Scientist: What surface of KhpA, the Helicobacter RNA-binding protein, does this nanobody cover?

The target sequence is MVEKFLETYVKKIVAFPEQVSIQSKQEDGVRLLDVFVALDDMGRVIGKDGRMIVSLKTFVSGCKAKDGMTYKITVHPCQP

The starting binder is QVQLVESGGGLVQAGGSLRLSCAASGRISGILAMGWFRQAPGKEREFVAVVDWSGGSADYAHSVKGRFTISRDNAKNTVYLQMNSLKPEDTAVYYCAVVVAESITTFYIYWGQGTQVTVSS

Predicted structure:
Amino acid sequence: MVEKFLETYVKKIVAFPEQVSIQSKQEDGVRLLDVFVALDDMGRVIGKDGRMIVSLKTFVSGCKAKDGMTYKITVHPCQP
Amino acid sequence: QVQLVESGGGLVQAGGSLRLSCAASGRISGILAMGWFRQAPGKEREFVAVVDWSGGSADYAHSVKGRFTISRDNAKNTVYLQMNSLKPEDTAVYYCAVVVAESITTFYIYWGQGTQVTVSS
């Protein structure tokens, strides 16, 4: 499962892994992945030191992606 | 929308060379990386090579290191894969992929349709 792989990867690079969750849905041929992390972890996930969680190598290693599906990935802070 | 068009595949004898090209077109807000993956019959899609778009640093699967070279042309939004010393086990459909930033928090992954590479013994 792409969601499960991405969740596992993000949990390894953040300070608050218990606050990581991923929601997925598919709309109009696009797989939408919403990644939720603690506010303090936002810069780690998207900054240069975190090297974008969707680096091509990491994403495809964890997903057995079927033919040509477009992925849209959005990172959100968890809200209290 | 972003479209990827691969070219350069074909039939080649073992020990030969091929050069793949992949051009990204459409609404491109910012490319972060482009790369190549391959899928042999009955196998899962596997990573081959990736190049970071801004700095040009590359990484390779162990099985192709030393034989394949990835490169990019930022002006043409195009990535290349030079494949030398080809082996029958390199036979696969080769897919181009791109990571495009829409914003600091939102990005897309697009895939090409694939190009067949067949290496005969």
């Amino acid at each position: 499962m792409v969601e499960k792989f991405l969740e596992t990867y993000v949990k390894k690079i953040v300070a608050f892994p218990e606050q990581v969750s991923i929601q997925s849905k598919q709309e109009d041929g696009v797989r939408l992945l919403d990644v939720f992390v603690a506010l303090d972890d936002m810069g780690r996930v998207i900054g240069k030191d975190g090297r974008m969680i969707v680096s091509l190598k990491t994403f495809v290693s964890g997903c057995k992606a079927k033919d040509g599906m477009t992925y849209k990935i959005t990172v959100h802070p968890c809200q209290p | 929308q972003v479209q990827l068009v691969e070219s350069g595949g074909g039939l080649v004898q073992a020990g030969g060379s091929l050069r793949l090209s992949c051009a990204a077109s459409g609404r491109i807000s910012g490319i972060l990386a482009m790369g190549w993956f391959r899928q042999a019959p009955g196998k899962e899609r596997e990573f081959v090579a990736v190049v970071d778009w801004s700095g040009g640093s590359a990484d390779y699967a162990h099985s192709v290191k030393g034989r394949f070279t990835i490169s990019r042309d930022n002006a043409k939004n195009t990535v290349y894969l030079q494949m030398n010393s080809l082996k029958p086990e390199d036979t696969a459909v080769y897919y181009c992929a791109v990571v495009v930033a829409e914003s600091i928090t939102t990005f897309y992954i697009y895939w090409g349709q694939g190009t067949q590479v067949t290496v005969s013994s």

Colleague: It covers a helical face around target L56 and a neighboring strand, where binder CDR3 pairs backbone to backbone with target Y71, I73 and V75. All structures and binding effects here are computed rather than measured. Numbering is sequential along each chain, not an antibody scheme.

Scientist: Will D52->Y in CDR2 and Y108->W in CDR3 strengthen predicted binding?

Colleague: Yes, and this design becomes the parent for further mutations. Binder D52 only grazes target R51, whereas tyrosine rests against target G50 and I53. The broader tryptophan keeps target K72 and adds target V30 and T70. Either mutation could supply the gain.

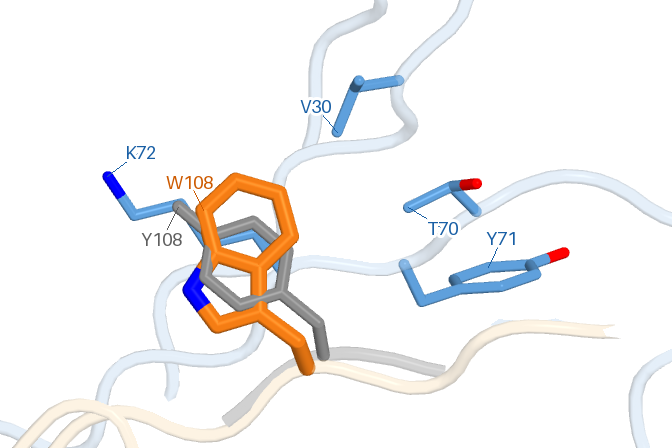
Y108->W beside target V30, T70 and K72, with the old side chain gray, the new orange and target residues blue. Each close-up shows one of several predicted models, with close polar atoms joined by dashes; some don't hold up in repeat predictions, and the text doesn't count them.

Scientist: Is T105->I with T106->K, in CDR3, predicted to be stronger or weaker than the parent?

Colleague: Far weaker, so the parent stays. Binder T105 contacts target I46 and pairs with target V75, while binder T106 touches target K72 and hydrogen-bonds to target T74. The variant has no reliable placement, so repulsion between the lysines is only a guess.

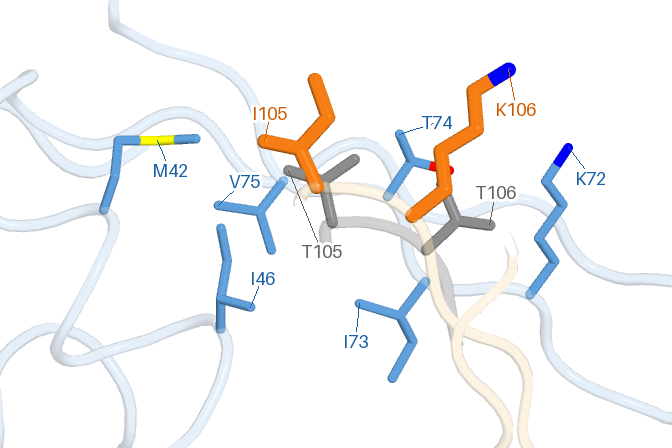
T105->I and T106->K beside target I46, K72, T74 and V75.

Scientist: With Y52->F and T106->Y, does predicted binding drop?

Colleague: Yes, steeply, and no dependable complex emerges. Phenylalanine removes a hydroxyl near target G50 and I53, while tyrosine replaces the compact threonine near target K72 and T74. Bulk there may be unwelcome.

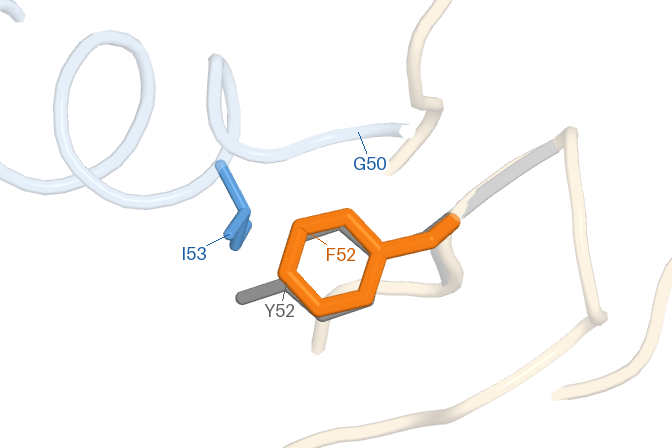
Y52->F laid onto the parent's pose, beside target G50 and I53.

Scientist: Will D59->Q in CDR2, with V99->I and I109->Y in CDR3, tighten modelled binding?

Colleague: No, it weakens. Glutamine loses a marginal contact with target K57, and binder position 99 shifts from target L56 to V54. Tyrosine keeps the backbone pairing but loses isoleucine's packing against target L56, F59 and I73, suggesting a poorer hydrophobic fit.

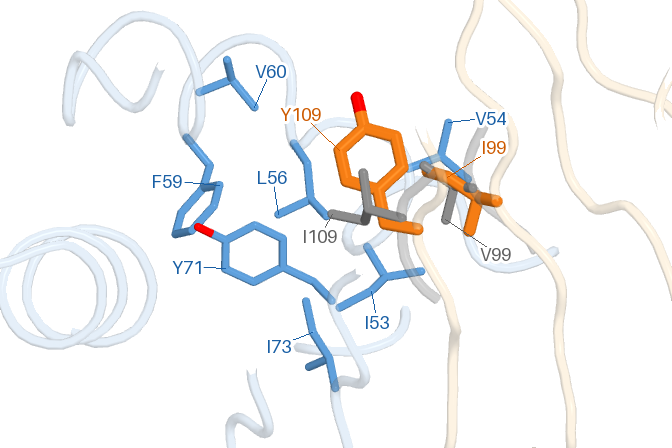
I109->Y and V99->I beside target V54, L56, F59 and Y71.

Scientist: Is Y110->E, in CDR3, expected to give a stronger binder or a weaker one?

Colleague: A stronger one, and it is carried forward. Both side chains touch target T70, so that contact doesn't explain the gain. Elsewhere, binder L32 reaches target D49, and binder Y52 shifts to target R51.

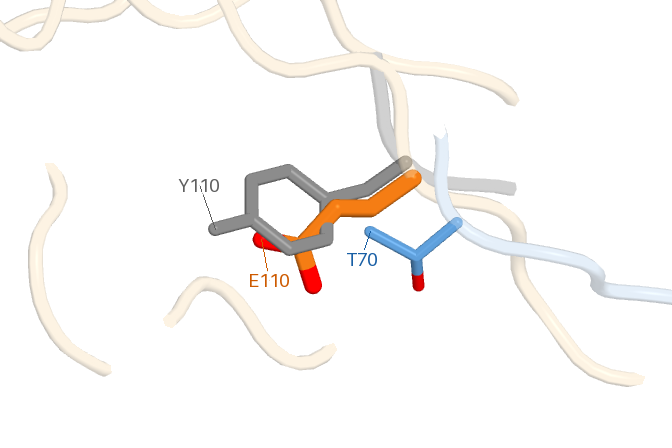
Y110->E beside target T70.

Scientist: Take A33->D in CDR1 with F107->Y in CDR3. Does predicted binding fall?

Colleague: No, it climbs, and both are kept. Alanine has no consistent partner, but aspartate hydrogen-bonds to the backbone of target L56. Tyrosine gives up packing against target I46 and I53 but bonds to the backbone of target G50. Either new bond may help.

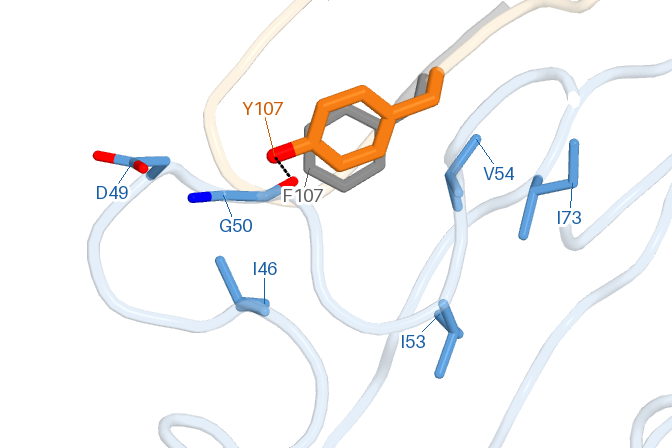
F107->Y beside target I46, G50, I53 and V54.

Scientist: Will D59->S, with I104->L and T106->K in CDR3, improve predicted binding?

Colleague: No, it is far weaker, with no trustworthy pose. Serine cannot keep the salt bridge to target K57, and lysine again brings positive charge near target K72. Binder I104 only brushes target I46, leaving its role unclear.

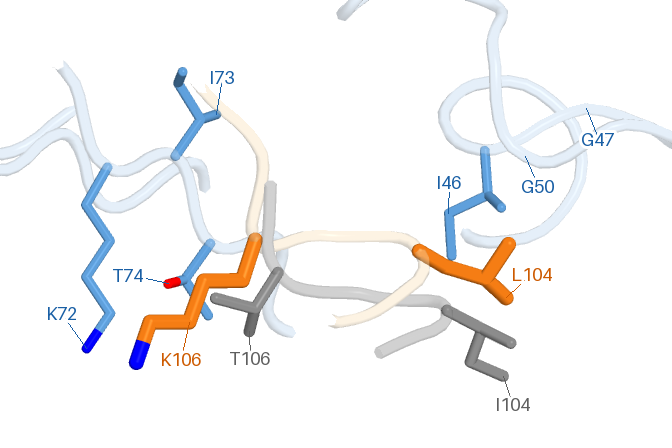
I104->L and T106->K laid onto the parent's pose, beside target I46 and K72.

Scientist: And V99->F, I109->L and E110->Y together: stronger or weaker in the predictions?

Colleague: Stronger, making this the parent. Valine touches target V54 and L56, while phenylalanine spans target M52, S55, L56 and F59, plausibly covering the helical face better. Leucine preserves isoleucine's contacts with target F59 and Y71, and tyrosine restores fuller contact with target T70. Their contributions can't be separated.

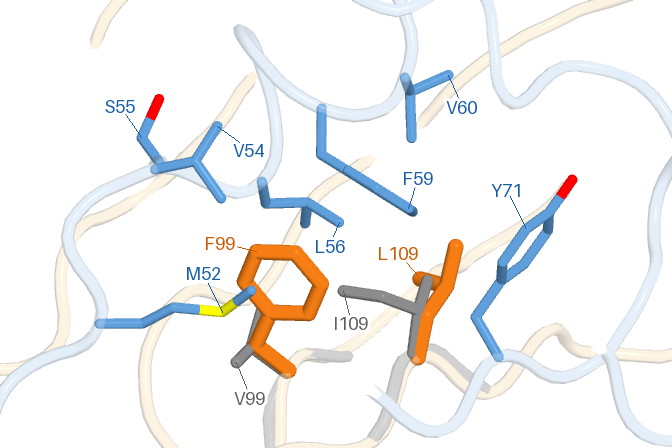
I109->L and V99->F beside target M52, L56, F59 and Y71.

Scientist: Does predicted binding drop with M34->L in CDR1 and W108->F?

Colleague: Yes, it drops. Methionine and leucine both merely skim target L56. Phenylalanine retains target K72 but loses target V30 and T70, suggesting that tryptophan's reach matters.

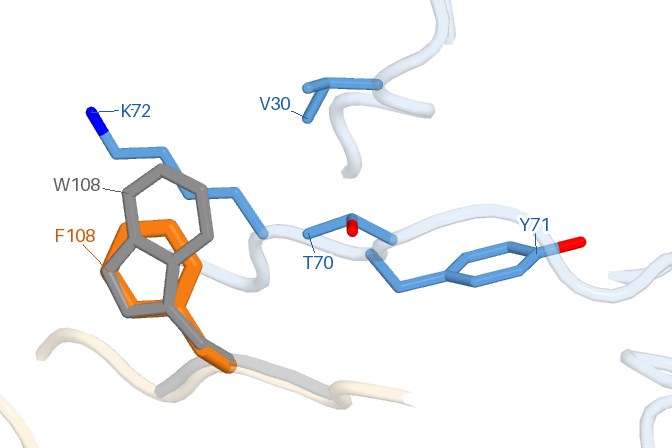
W108->F beside target V30, T70 and K72.

Scientist: Should we expect T106->W with W108->F to engage the target more strongly?

Colleague: No, much less strongly, and the predicted placement is uncertain. The parent's tryptophan contacts are again at risk, while a large ring replaces threonine beside target K72, perhaps disturbing the paired strands.

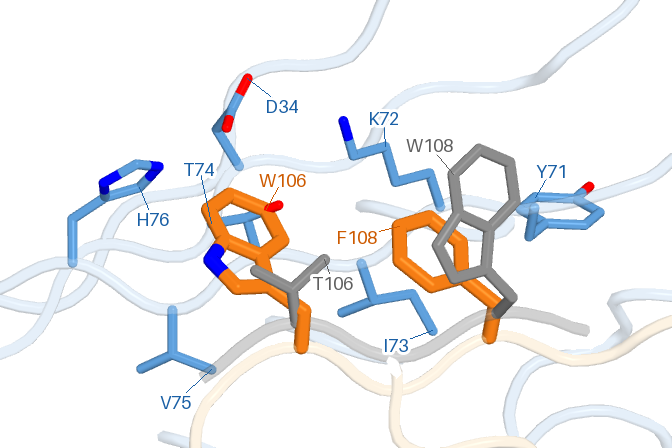
W108->F and T106->W laid onto the parent's pose, beside target K72 and T74.

Scientist: Which describes T106->V with Y107->F, a stronger predicted binder or a weaker one?

Colleague: A weaker one. Valine, shaped like threonine, still meets target K72. Phenylalanine keeps its packing against target R51 and M52 but has no hydroxyl to bond with target G50. Binder W108 also loses target V30. Either missing hydroxyl could matter.

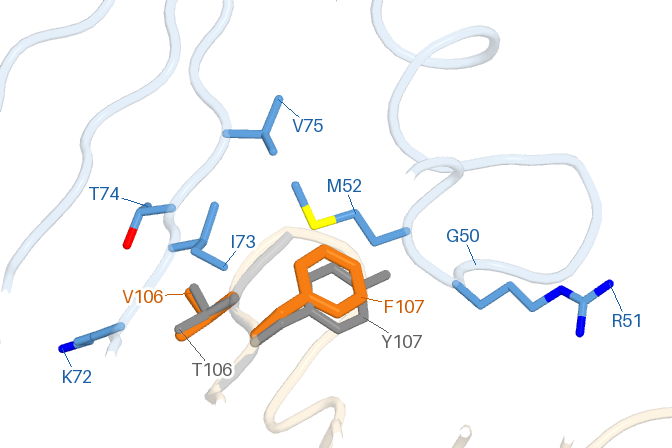
Y107->F and T106->V beside target G50, R51, M52 and K72.

Scientist: Consider A97->M and L109->Y in CDR3. Does modelled binding decline?

Colleague: Yes, sharply. Methionine extends beyond target L56 to F59 and V60, and tyrosine adds packing and a hydrogen bond to the backbone of target V54. However, binder F99 loses target S55 and F59. The larger residues may crowd it aside, so added contacts needn't help.

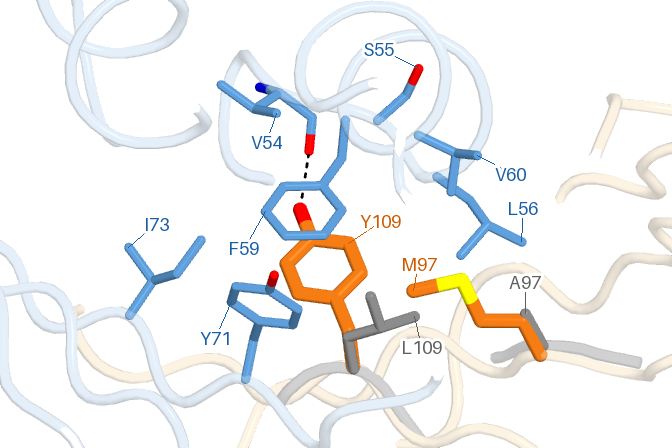
L109->Y and A97->M beside target V54, L56, F59 and V60.

Scientist: Will F99->D with Y107->W give a firmer predicted grip?

Colleague: No, a far weaker one, without a credible docking arrangement. Aspartate puts charge where phenylalanine covers hydrophobic target M52, L56 and F59, which is probably costly. Tryptophan also replaces the tyrosine bonded to target G50.

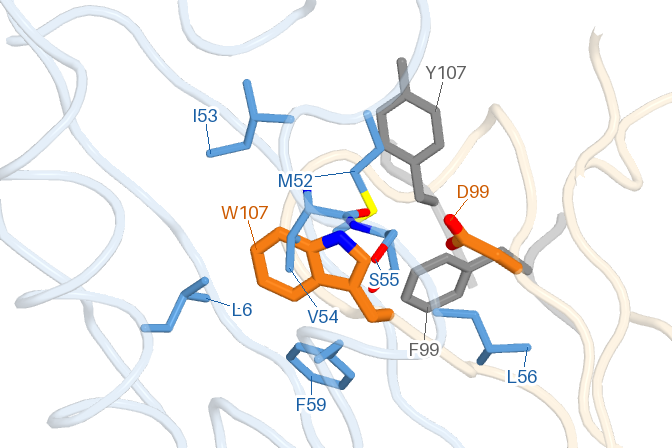
Y107->W and F99->D laid onto the parent's pose, beside target M52, L56 and F59.

Scientist: Is D59->M with L109->I computed to be stronger or weaker?

Colleague: Far weaker. Methionine touches target K57 but cannot form aspartate's salt bridge. Isoleucine trades packing against target Y71 for L56, while binder F99 loses target S55 and F59. Both lost charge pairing and altered packing may contribute.

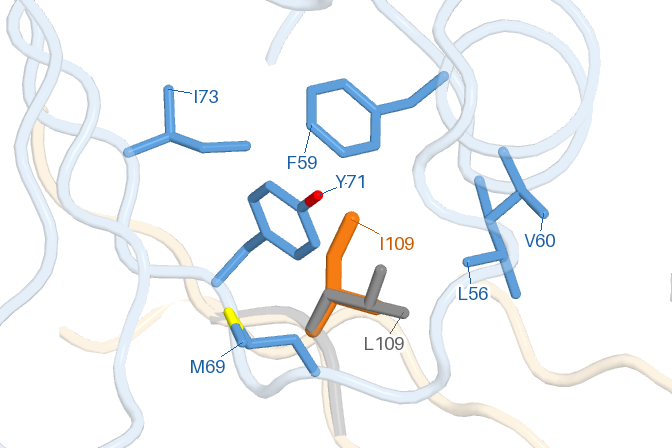
L109->I beside target L56, F59 and Y71.

Scientist: With F99->H, T106->N and L109->T, does predicted affinity fall?

Colleague: Yes, greatly, and the binder's position is unresolved. Both hydrophobic partners of target F59 become more polar, and asparagine replaces threonine beside target K72. Poorer hydrophobic burial is one possible cause.

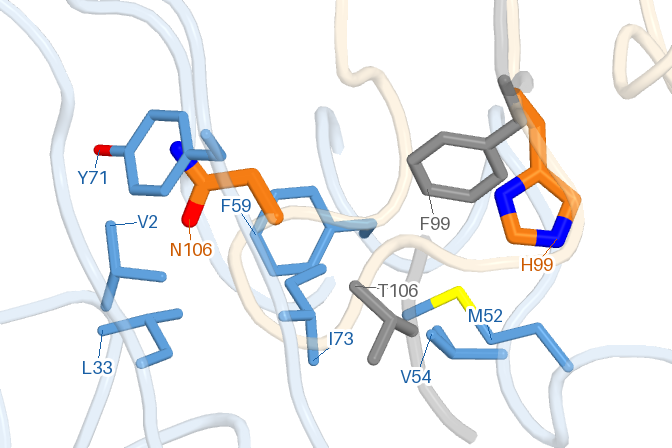
F99->H and T106->N laid onto the parent's pose, beside target M52, F59 and I73.

Scientist: Will Y52->E, Y107->F and W108->L raise predicted affinity?

Colleague: No, they lower it. Binder position 52 stays peripheral, phenylalanine loses the bond to target G50, and leucine misses target V30 and T70. A new salt bridge from binder E102 to target K72 apparently fails to compensate.

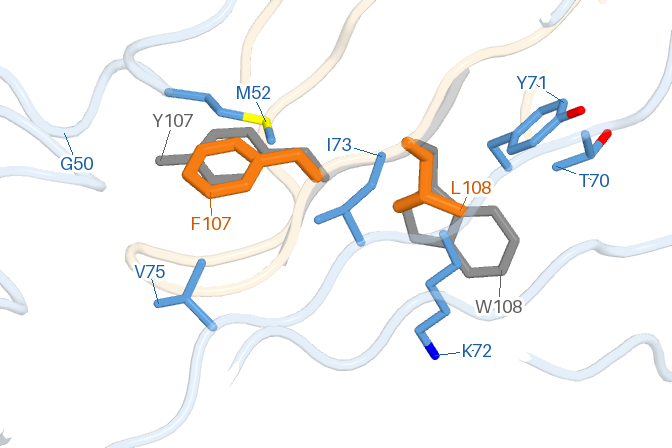
Y107->F and W108->L beside target G50, T70 and K72.

Scientist: Does D33->Q with Y107->W make a stronger or weaker predicted binder?

Colleague: A weaker one. The hydrogen bonds to target L56 and G50 both survive. Tryptophan reaches target I46 and V75, but it and binder W53 no longer pack against target R51. The contacts don't clearly explain the decline.

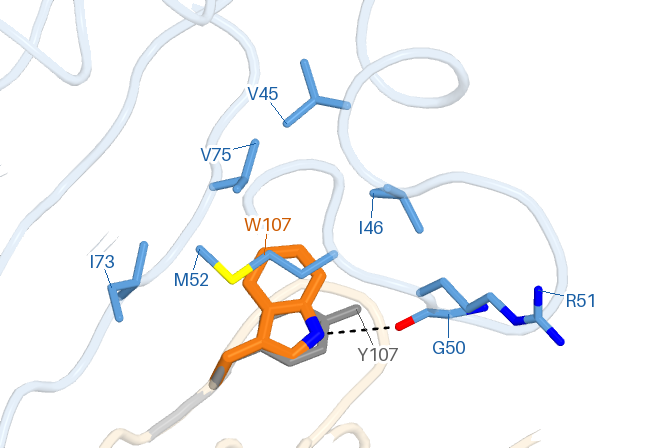
Y107->W beside target I46, G50, R51 and V75.

Scientist: Which design comes out best overall?

Colleague: The one carrying A33->D, D52->Y, V99->F, F107->Y, Y108->W and I109->L, predicted to bind far better than the start.

Its sequence is QVQLVESGGGLVQAGGSLRLSCAASGRISGILDMGWFRQAPGKEREFVAVVYWSGGSADYAHSVKGRFTISRDNAKNTVYLQMNSLKPEDTAVYYCAVFVAESITTYWLYWGQGTQVTVSS

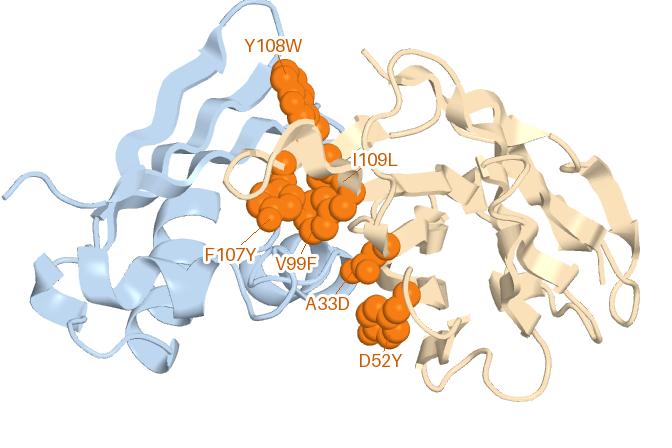
The final complex, with the target pale blue, the binder pale orange and side chains differing from the start as orange spheres.

Scientist: What does this target want from a binder?

Colleague: The predictions favor a CDR3 strand whose positions 105, 107 and 109 pair with target V75, I73 and Y71. Along it, they favor threonine at 106, tyrosine at 107 to bond with target G50, and tryptophan at 108 to span target V30, T70 and K72.

On the helical face, they favor binder F99 and L109 against the hydrophobic patch around target F59, with small binder A97 alongside and framework F37 and W111 covering target V60. Binder D33 supplies a hydrogen bond, while acidic binder D59 and E44 pair with target K57 and K66.

They disfavor polar residues at binder position 99, tyrosine at 109, smaller side chains at 108, loss of the charge at 59, and especially bulky or positive replacements at 106. Those mutations all come with others, so each individual preference remains an inference.